The target was an HPt domain-containing protein from Gillisia, possibly a single domain of it.

Target sequence: MPELPTLDTIKEISSGDKKFEKRLVSIIKRELPLEIEQYNKDFEADSLKKVADIVHKLNHKINIFGLGEGSRKAVDFENELRSGSSEMKNEFDAILETMSRFLNTL

Starting nanobody, numbered sequentially rather than by an antibody scheme: EVQLVESGGGLVQAGESLRLSCAASGSIKNALSLGWYRQPPGKQREGVAAIVPLVGDIYAESVKGRFAISKANAKNTVYLQMNSLRPEDTAVYYCKVSDVHGSYWGQGTQVTVSS

Backbone model:
């Protein structure tokens, strides 16, 4: 069963303060598309070590959305990239698409 | 369970500075958030500033540019530097730490800013 992103972690961090919640969401809305763009650019350049670095950053967003299984896959993908392979790319890209769709509903 | 003790509050004049400290009884290295909240007299508690390692630092609009949050992992301490203080900053200031086990609050330290 595919897991779904939530705001549960963001809401816990914000402790009921709707202004803090909105600021956290706003930061993620700004940063995630830029990080995905950088991910695609680094992959097009076949710079797998740079891809691994941006996957590490993207995993911060995966975690903040409560995607625990996705985060384990991101760690495995990061390790694979640092070893010179990218077989998990399609699986990782699906996680990115899931997060982007979720952000668009906010 | 993490226990938090705030210090550094007091009575100051408008325009002056204070630095608040929040000492934690355990490691704050892996916290999901570390922050300061305040409760002005007769009002609801509101967020002031927070460090959220997975996202970045956030500030209430009313303190942005005047307050700065920081931490020292080796000392298990969170700081709030408060510059250019105004009478409306008068409040009890609370430290909060959140981790995978829950959220923990300090007992608060009073900050009073006279005009």
């Amino acid at each position: 069963m595919p897991e779904l992103p939530t705001l549960d972690t963001i809401k816990e961090i914000s402790s009921g303060d709707k202004k803090f919640e909105k600021r956290l969401v706003s930061i993620i809305k700004r940063e995630l598309p830029l990080e995905i763009e950088q991910y695609n650019k680094d992959f097009e350049a076949d710079s797998l070590k740079k891809v691994a670095d941006i996957v590490h950053k993207l995993n911060h967003k995966i975690n903040i959305f409560g995607l625990g299984e996705g985060s384990r896959k991101a760690v495995d993908f990061e390790n694979e990239l640092r070893s010179g392979s990218s077989e998990m790319k399609n699986e990782f890209d699906a996680i990115l698409e899931t997060m982007s769709r979720f952000l668009n509903t906010l | 369970e993490v226990q938090l003790v705030e210090s550094g509050g007091g009575l100051v004049q408008a325009g002056e500075s204070l630095r608040l400290s929040c000492a934690a009884s355990g490691s704050i290295k892996n916290a999901l958030s570390l922050g300061w909240y305040r409760q002005p007299p007769g009002k609801q508690r509101e967020g002031v500033a927070a460090i959220v390692p997975l996202v970045g630092d956030i500030y209430a609009e009313s303190v942005k540019g005047r307050f700065a949050i920081s931490k020292a992992n080796a000392k298990n301490t969170v700081y709030l530097q408060m510059n250019s203080l105004r009478p409306e900053d008068t409040a009890v200031y609370y430290c909060k730490v959140s981790d995978v086990h829950g959220s923990y609050w300090g007992q608060g330290t009073q900050v009073t800013v006279s005009s």

All structures and outcomes described here were predicted by computation, and none was measured.

## Variant 1: I58M

In the starting design, I58 of the binder's CDR2 lay against target F20 and L24. The I58M mutation made for a far worse predicted binder. The variant could not be placed reliably on the target. Methionine is also hydrophobic, so the loss suggested that this patch needed the compact, branched shape of isoleucine.

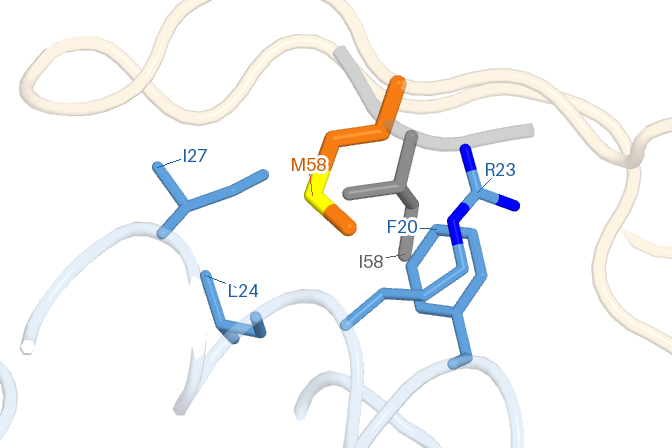
I58M beside target F20, R23, L24 and I27, with the old side chain in gray, the new one in orange and target residues in blue. These views use one predicted model apiece and draw its polar contacts as dashes; the description keeps to bonds found in a majority of the models.

## Variant 2: L54E

CDR2 residue L54 contacted target H60 and I64. With L54E, predicted affinity was lower than for the starting design. E54 kept both contacts and added a backbone hydrogen bond to target K61, while binder V55 lost touch with I64. In this pose, a charge beside the nonpolar I64 may have been costly.

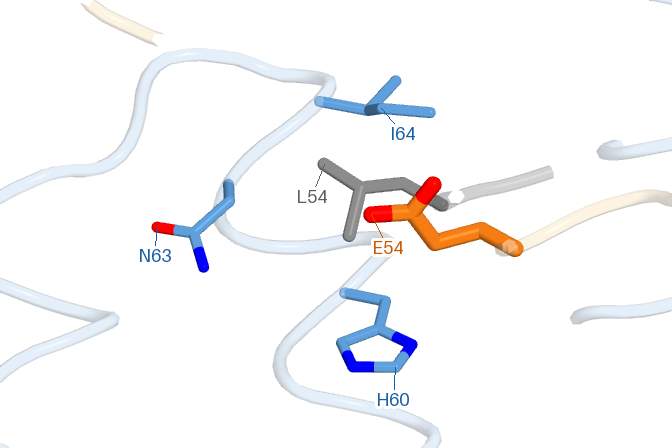
L54E with target H60, N63 and I64.

## Variant 3: I58T/S103Y

This variant changed I58, which rested on target F20 and L24, and CDR3 residue S103, which hydrogen-bonded to target E12. The likely result was much worse binding, and no dependable pose emerged. Reduced hydrophobic packing or crowding near E12 could have been responsible, but the mutations were not separated.

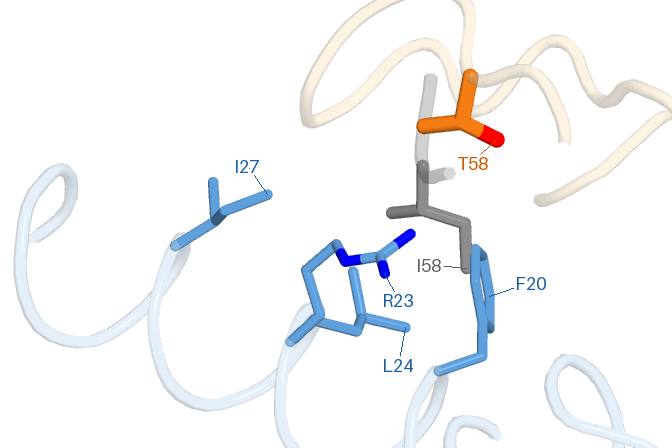
I58T with target F20, R23, L24 and I27.

## Variant 4: S33A

S33 in CDR1 sat against target I13. The predicted effect of S33A was to reduce binding, and the placement became uncertain. The contacts did not explain this, since S33 had formed no hydrogen bond to the target.

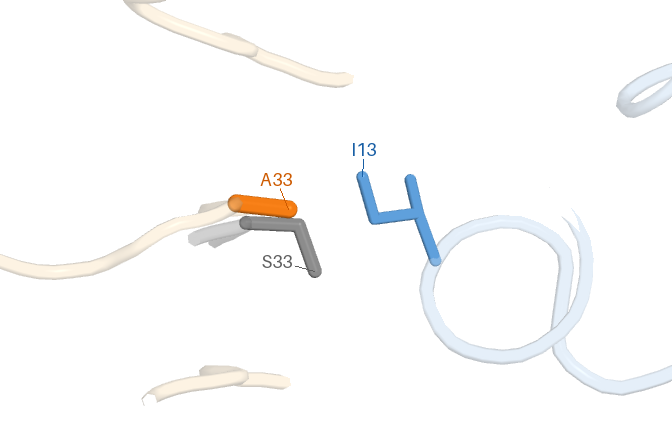
S33A with target I13.

## Variant 5: G56T

G56 in CDR2 had no persistent contact with the target. G56T made for a far better predicted binder and became the current lead. T56 hydrogen-bonded to target E31 through both backbone and side chain, probably anchoring the loop.

Nearby contacts shifted as well. Binder V52 reached target I64, and binder L54 traded I64 for contact with K57 and a backbone hydrogen bond to K61. Binder Y37 and V55 lost their packing on target F20 and L24, respectively.

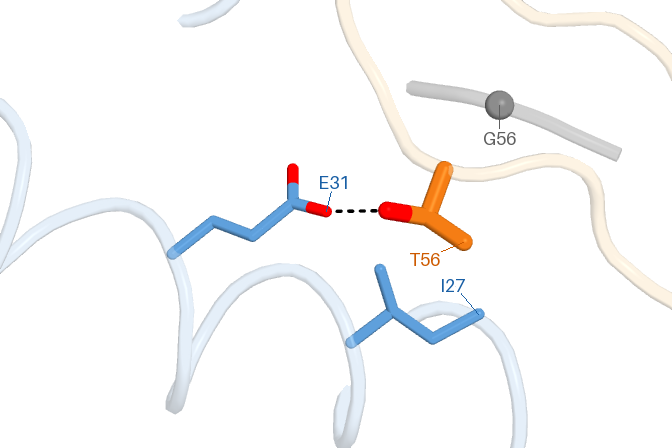
G56T with target I27 and E31.

## Variant 6: V55Y

CDR2 residue V55 only grazed target L24, I27, E31, K61 and I64. Predicted affinity with V55Y was far below that of the current lead. Y55 contacted target I28, H60, K61 and I64, but binder V52 lost I64 and binder L54 lost K57 and K61. The large ring probably displaced its neighbours.

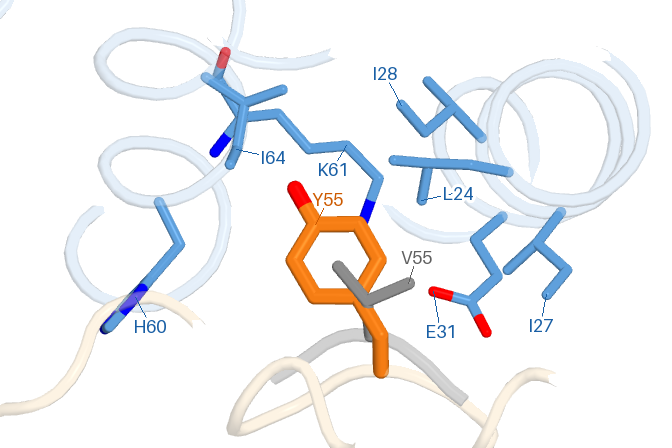
V55Y with target L24, I27, I28, E31, H60, K61 and I64.

## Variant 7: H101E

H101 in CDR3 made no lasting target contact. For H101E, the prediction was essentially no change, and the mutation was not retained. E101 also stayed clear of the target, which probably explained why the added charge mattered little.

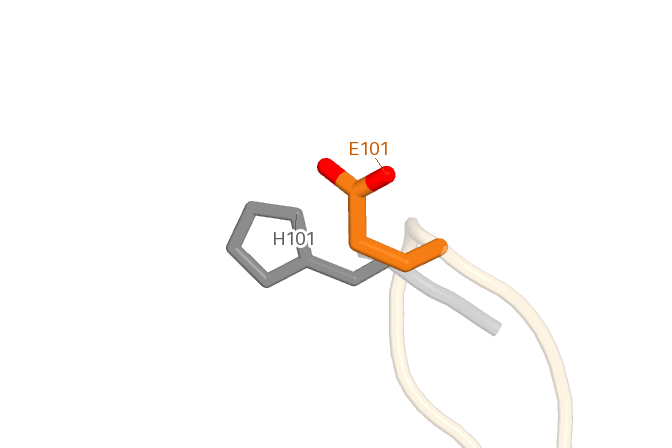
H101E, with no target residue near enough to be drawn.

## Variant 8: K96D

CDR3 residue K96 formed a salt bridge with target E12 and hydrogen bonds to the E12 backbone and to S15. K96D sharply reduced predicted binding and left no reliable pose. Aspartate was probably too short to replace these interactions, and its charge would be expected to repel E12.

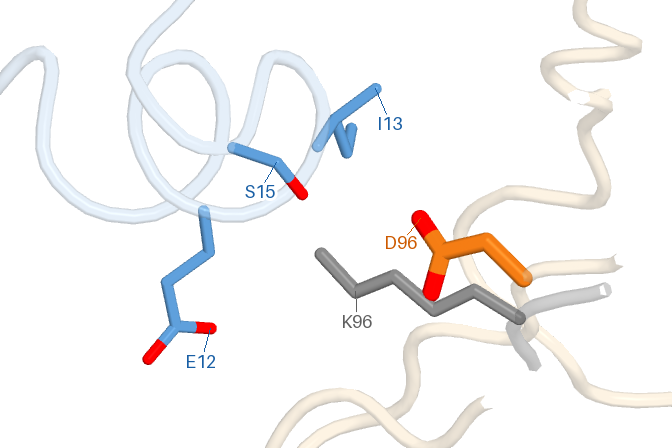
K96D with target E12, I13 and S15.

## Variant 9: A50M/I58R

In CDR2, A50 touched target F20, while I58 covered F20, L24 and I27. Together, A50M and I58R made for a far worse predicted binder with no well-defined pose. Methionine may have crowded F20, or arginine may have been ill suited to a hydrophobic patch bordered by target R23.

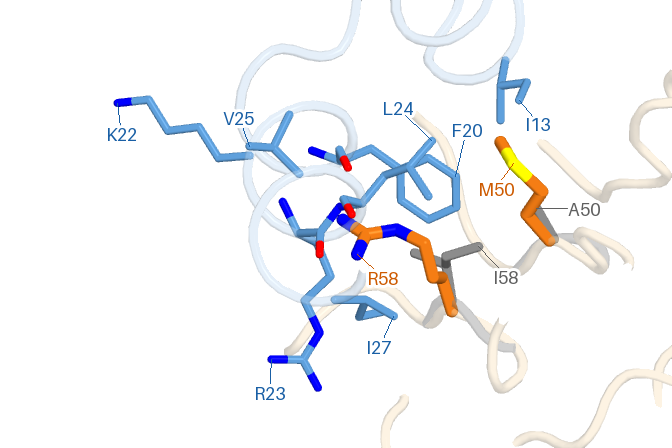
A50M/I58R laid onto the earlier design's pose, with target I13, F20, K22, R23, L24, V25 and I27.

## Variant 10: V52P

V52 in CDR2 contacted target I13 and I64. With V52P, computed affinity fell far below that of the current lead. P52 made only faint contact with I13, and binder L54 lost its interactions with target K57 and K61. Proline's constrained backbone may have distorted the loop.

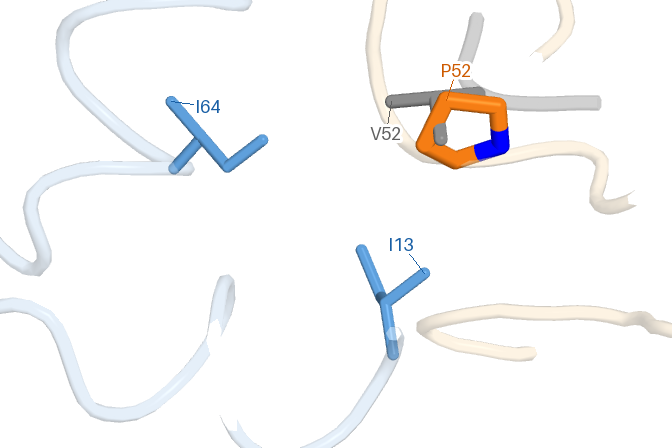
V52P with target I13 and I64.

## Variant 11: I58F/Y59Q

I58 packed against target F20, L24 and I27, and its CDR2 neighbour Y59 made a backbone hydrogen bond to target R23. The pair of mutations was expected to bind much worse. Yet F58 kept those contacts and added R23, Q59 preserved the hydrogen bond, and binder Y37 regained target F20. The contacts therefore did not account for the decline.

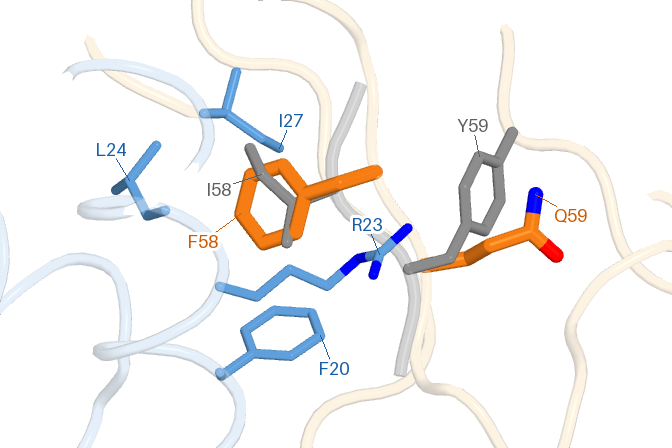
I58F/Y59Q with target F20, R23, L24 and I27.

## Variant 12: P53E/S103T

P53 in CDR2 rested on target H60, and S103 in CDR3 hydrogen-bonded to target E12. The modelled effect of P53E/S103T was to weaken binding. E53 still touched H60, and T103 kept the hydrogen bond while also packing against E12, but binder V52 lost target I64. Removing the proline may have loosened CDR2, although neither mutation was tested alone.

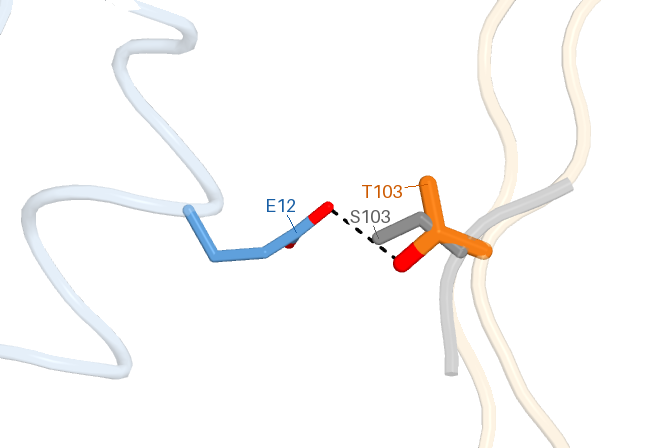
S103T with target E12.

## Variant 13: T56S

T56 engaged target E31 through its backbone and side chain. T56S left predicted binding about the same, and threonine was kept. Serine reproduced the hydrogen bonding, suggesting that the hydroxyl mattered more than the methyl group.

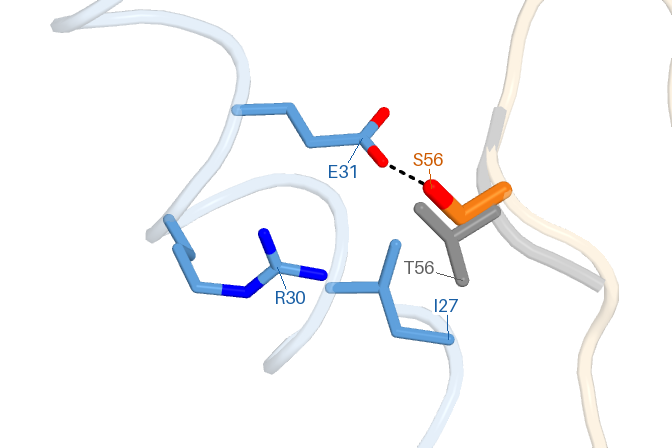
T56S with target I27, R30 and E31.

## Variant 14: L54E

In the current lead, L54 contacted target K57 and H60 and made a backbone hydrogen bond to K61. Here L54E gave higher predicted affinity, and the variant became the current lead.

E54 kept the same contacts, and no salt bridge appeared. The contrast with variant 2 probably reflected G56T, after which this position lay against the basic K57 instead of the hydrophobic I64. That setting would be more hospitable to a negative charge.

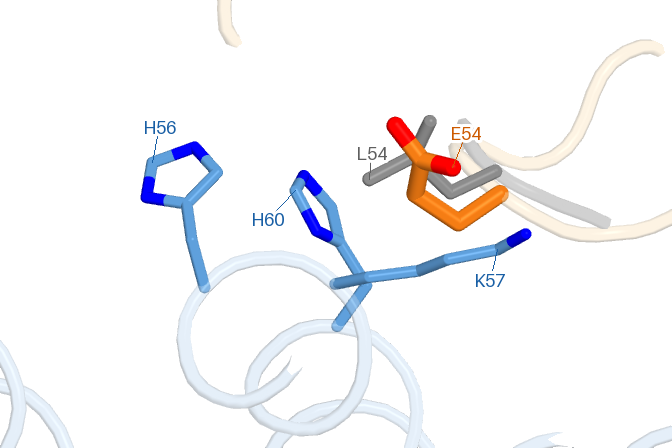
L54E with target H56, K57 and H60.

## Variant 15: V55T/S98V

V55 in CDR2 made only light contact with target L24, I27, E31, K61 and I64, and S98 in CDR3 just brushed target E12. The likely outcome of V55T/S98V was better binding, and both mutations were carried forward.

T55 hydrogen-bonded to target K61, and V98 packed against target E12 and I13. Binder L32 and S103 gained packing on target T9 and E12, respectively, while binder V52 lost I13. The new hydrogen bond, the added packing or both could have produced the gain.

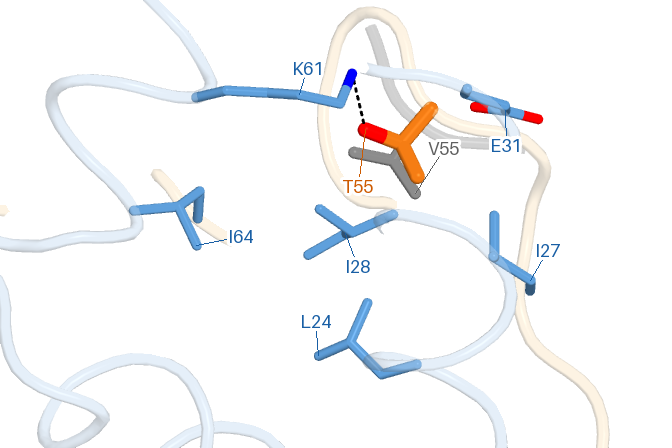
V55T with target L24, I27, I28, E31, K61 and I64.

## Variant 16: P53S/D57E

In CDR2, P53 lay on target H60 and D57 grazed target I27. P53S/D57E reduced predicted binding. Both new residues kept those contacts, binder V52 gained target I13 and L24, and binder T56 gained I27. However, binder E54 lost target K57, and both E54 and T55 lost their hydrogen bonds to K61. As in variant 12, a loop lacking the proline may have shifted, but the second mutation could also have contributed.

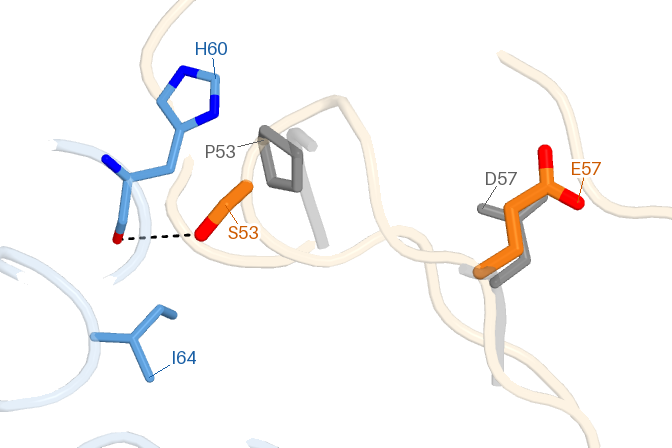
P53S/D57E with target H60 and I64.

## Variant 17: L32T/T56Y

L32 in CDR1 contacted target T9 and N63, and T56 in CDR2 hydrogen-bonded to target E31. L32T/T56Y made for a far worse predicted binder. T32 retained only slight contact with T9, and Y56 kept only the backbone bond to E31. Target I13 lost contact with binder V98 and regained it with V52. Losing the side-chain bond to E31 was a plausible cause, though the smaller residue at position 32 may have shared responsibility.

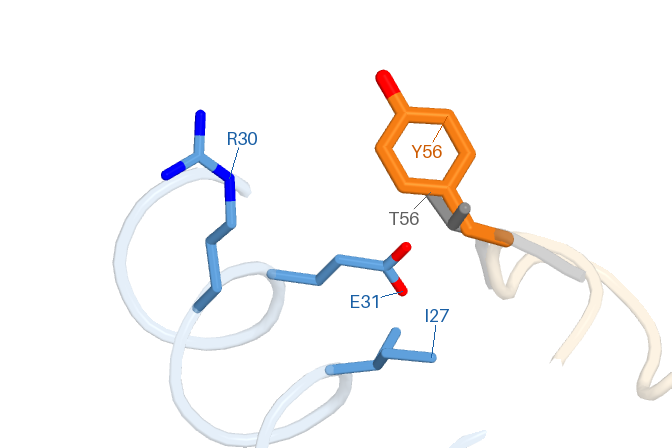
T56Y with target I27, R30 and E31.

## Final design and target preferences

The best design was variant 15, which carried L54E/V55T/G56T/S98V. It was predicted to bind far better than the starting nanobody, with a confidently modelled interface.

Final sequence: EVQLVESGGGLVQAGESLRLSCAASGSIKNALSLGWYRQPPGKQREGVAAIVPETTDIYAESVKGRFAISKANAKNTVYLQMNSLRPEDTAVYYCKVVDVHGSYWGQGTQVTVSS

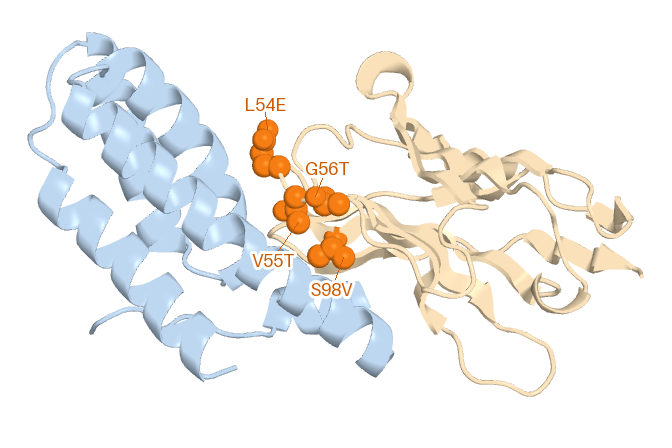
The final complex, with the target in pale blue, the binder in pale orange and side chains that differ from the start as orange spheres.

The predictions favored a CDR2 with polar residues at its tip and compact hydrophobic residues on either side. The clearest gain came from a small hydroxyl-bearing residue at binder position 56, facing target E31. With that in place, glutamate was preferred to leucine at position 54, near target K57. The binder's I58 suited target F20 and L24, and V52 suited target I64.

Around target E12, I13 and S15, the predictions favored keeping the binder's positively charged K96 and small polar S33. Binder T55, bonded to target K61, and V98, against E12 and I13, were supported only as a pair. Framework contacts from Y37 to target I13 and S15, G47 to D17, E61 to R23 and W105 to S15 completed the interface but were not varied.

The predictions disfavored an acid at binder position 96, tyrosine at 55, proline at 52, alanine at 33 and methionine at 58. Every other variant that replaced I58, or that replaced P53, also fared worse, although each carried a second mutation. Added contacts were of little apparent use when they came at the expense of CDR2's hold on target K57 and K61.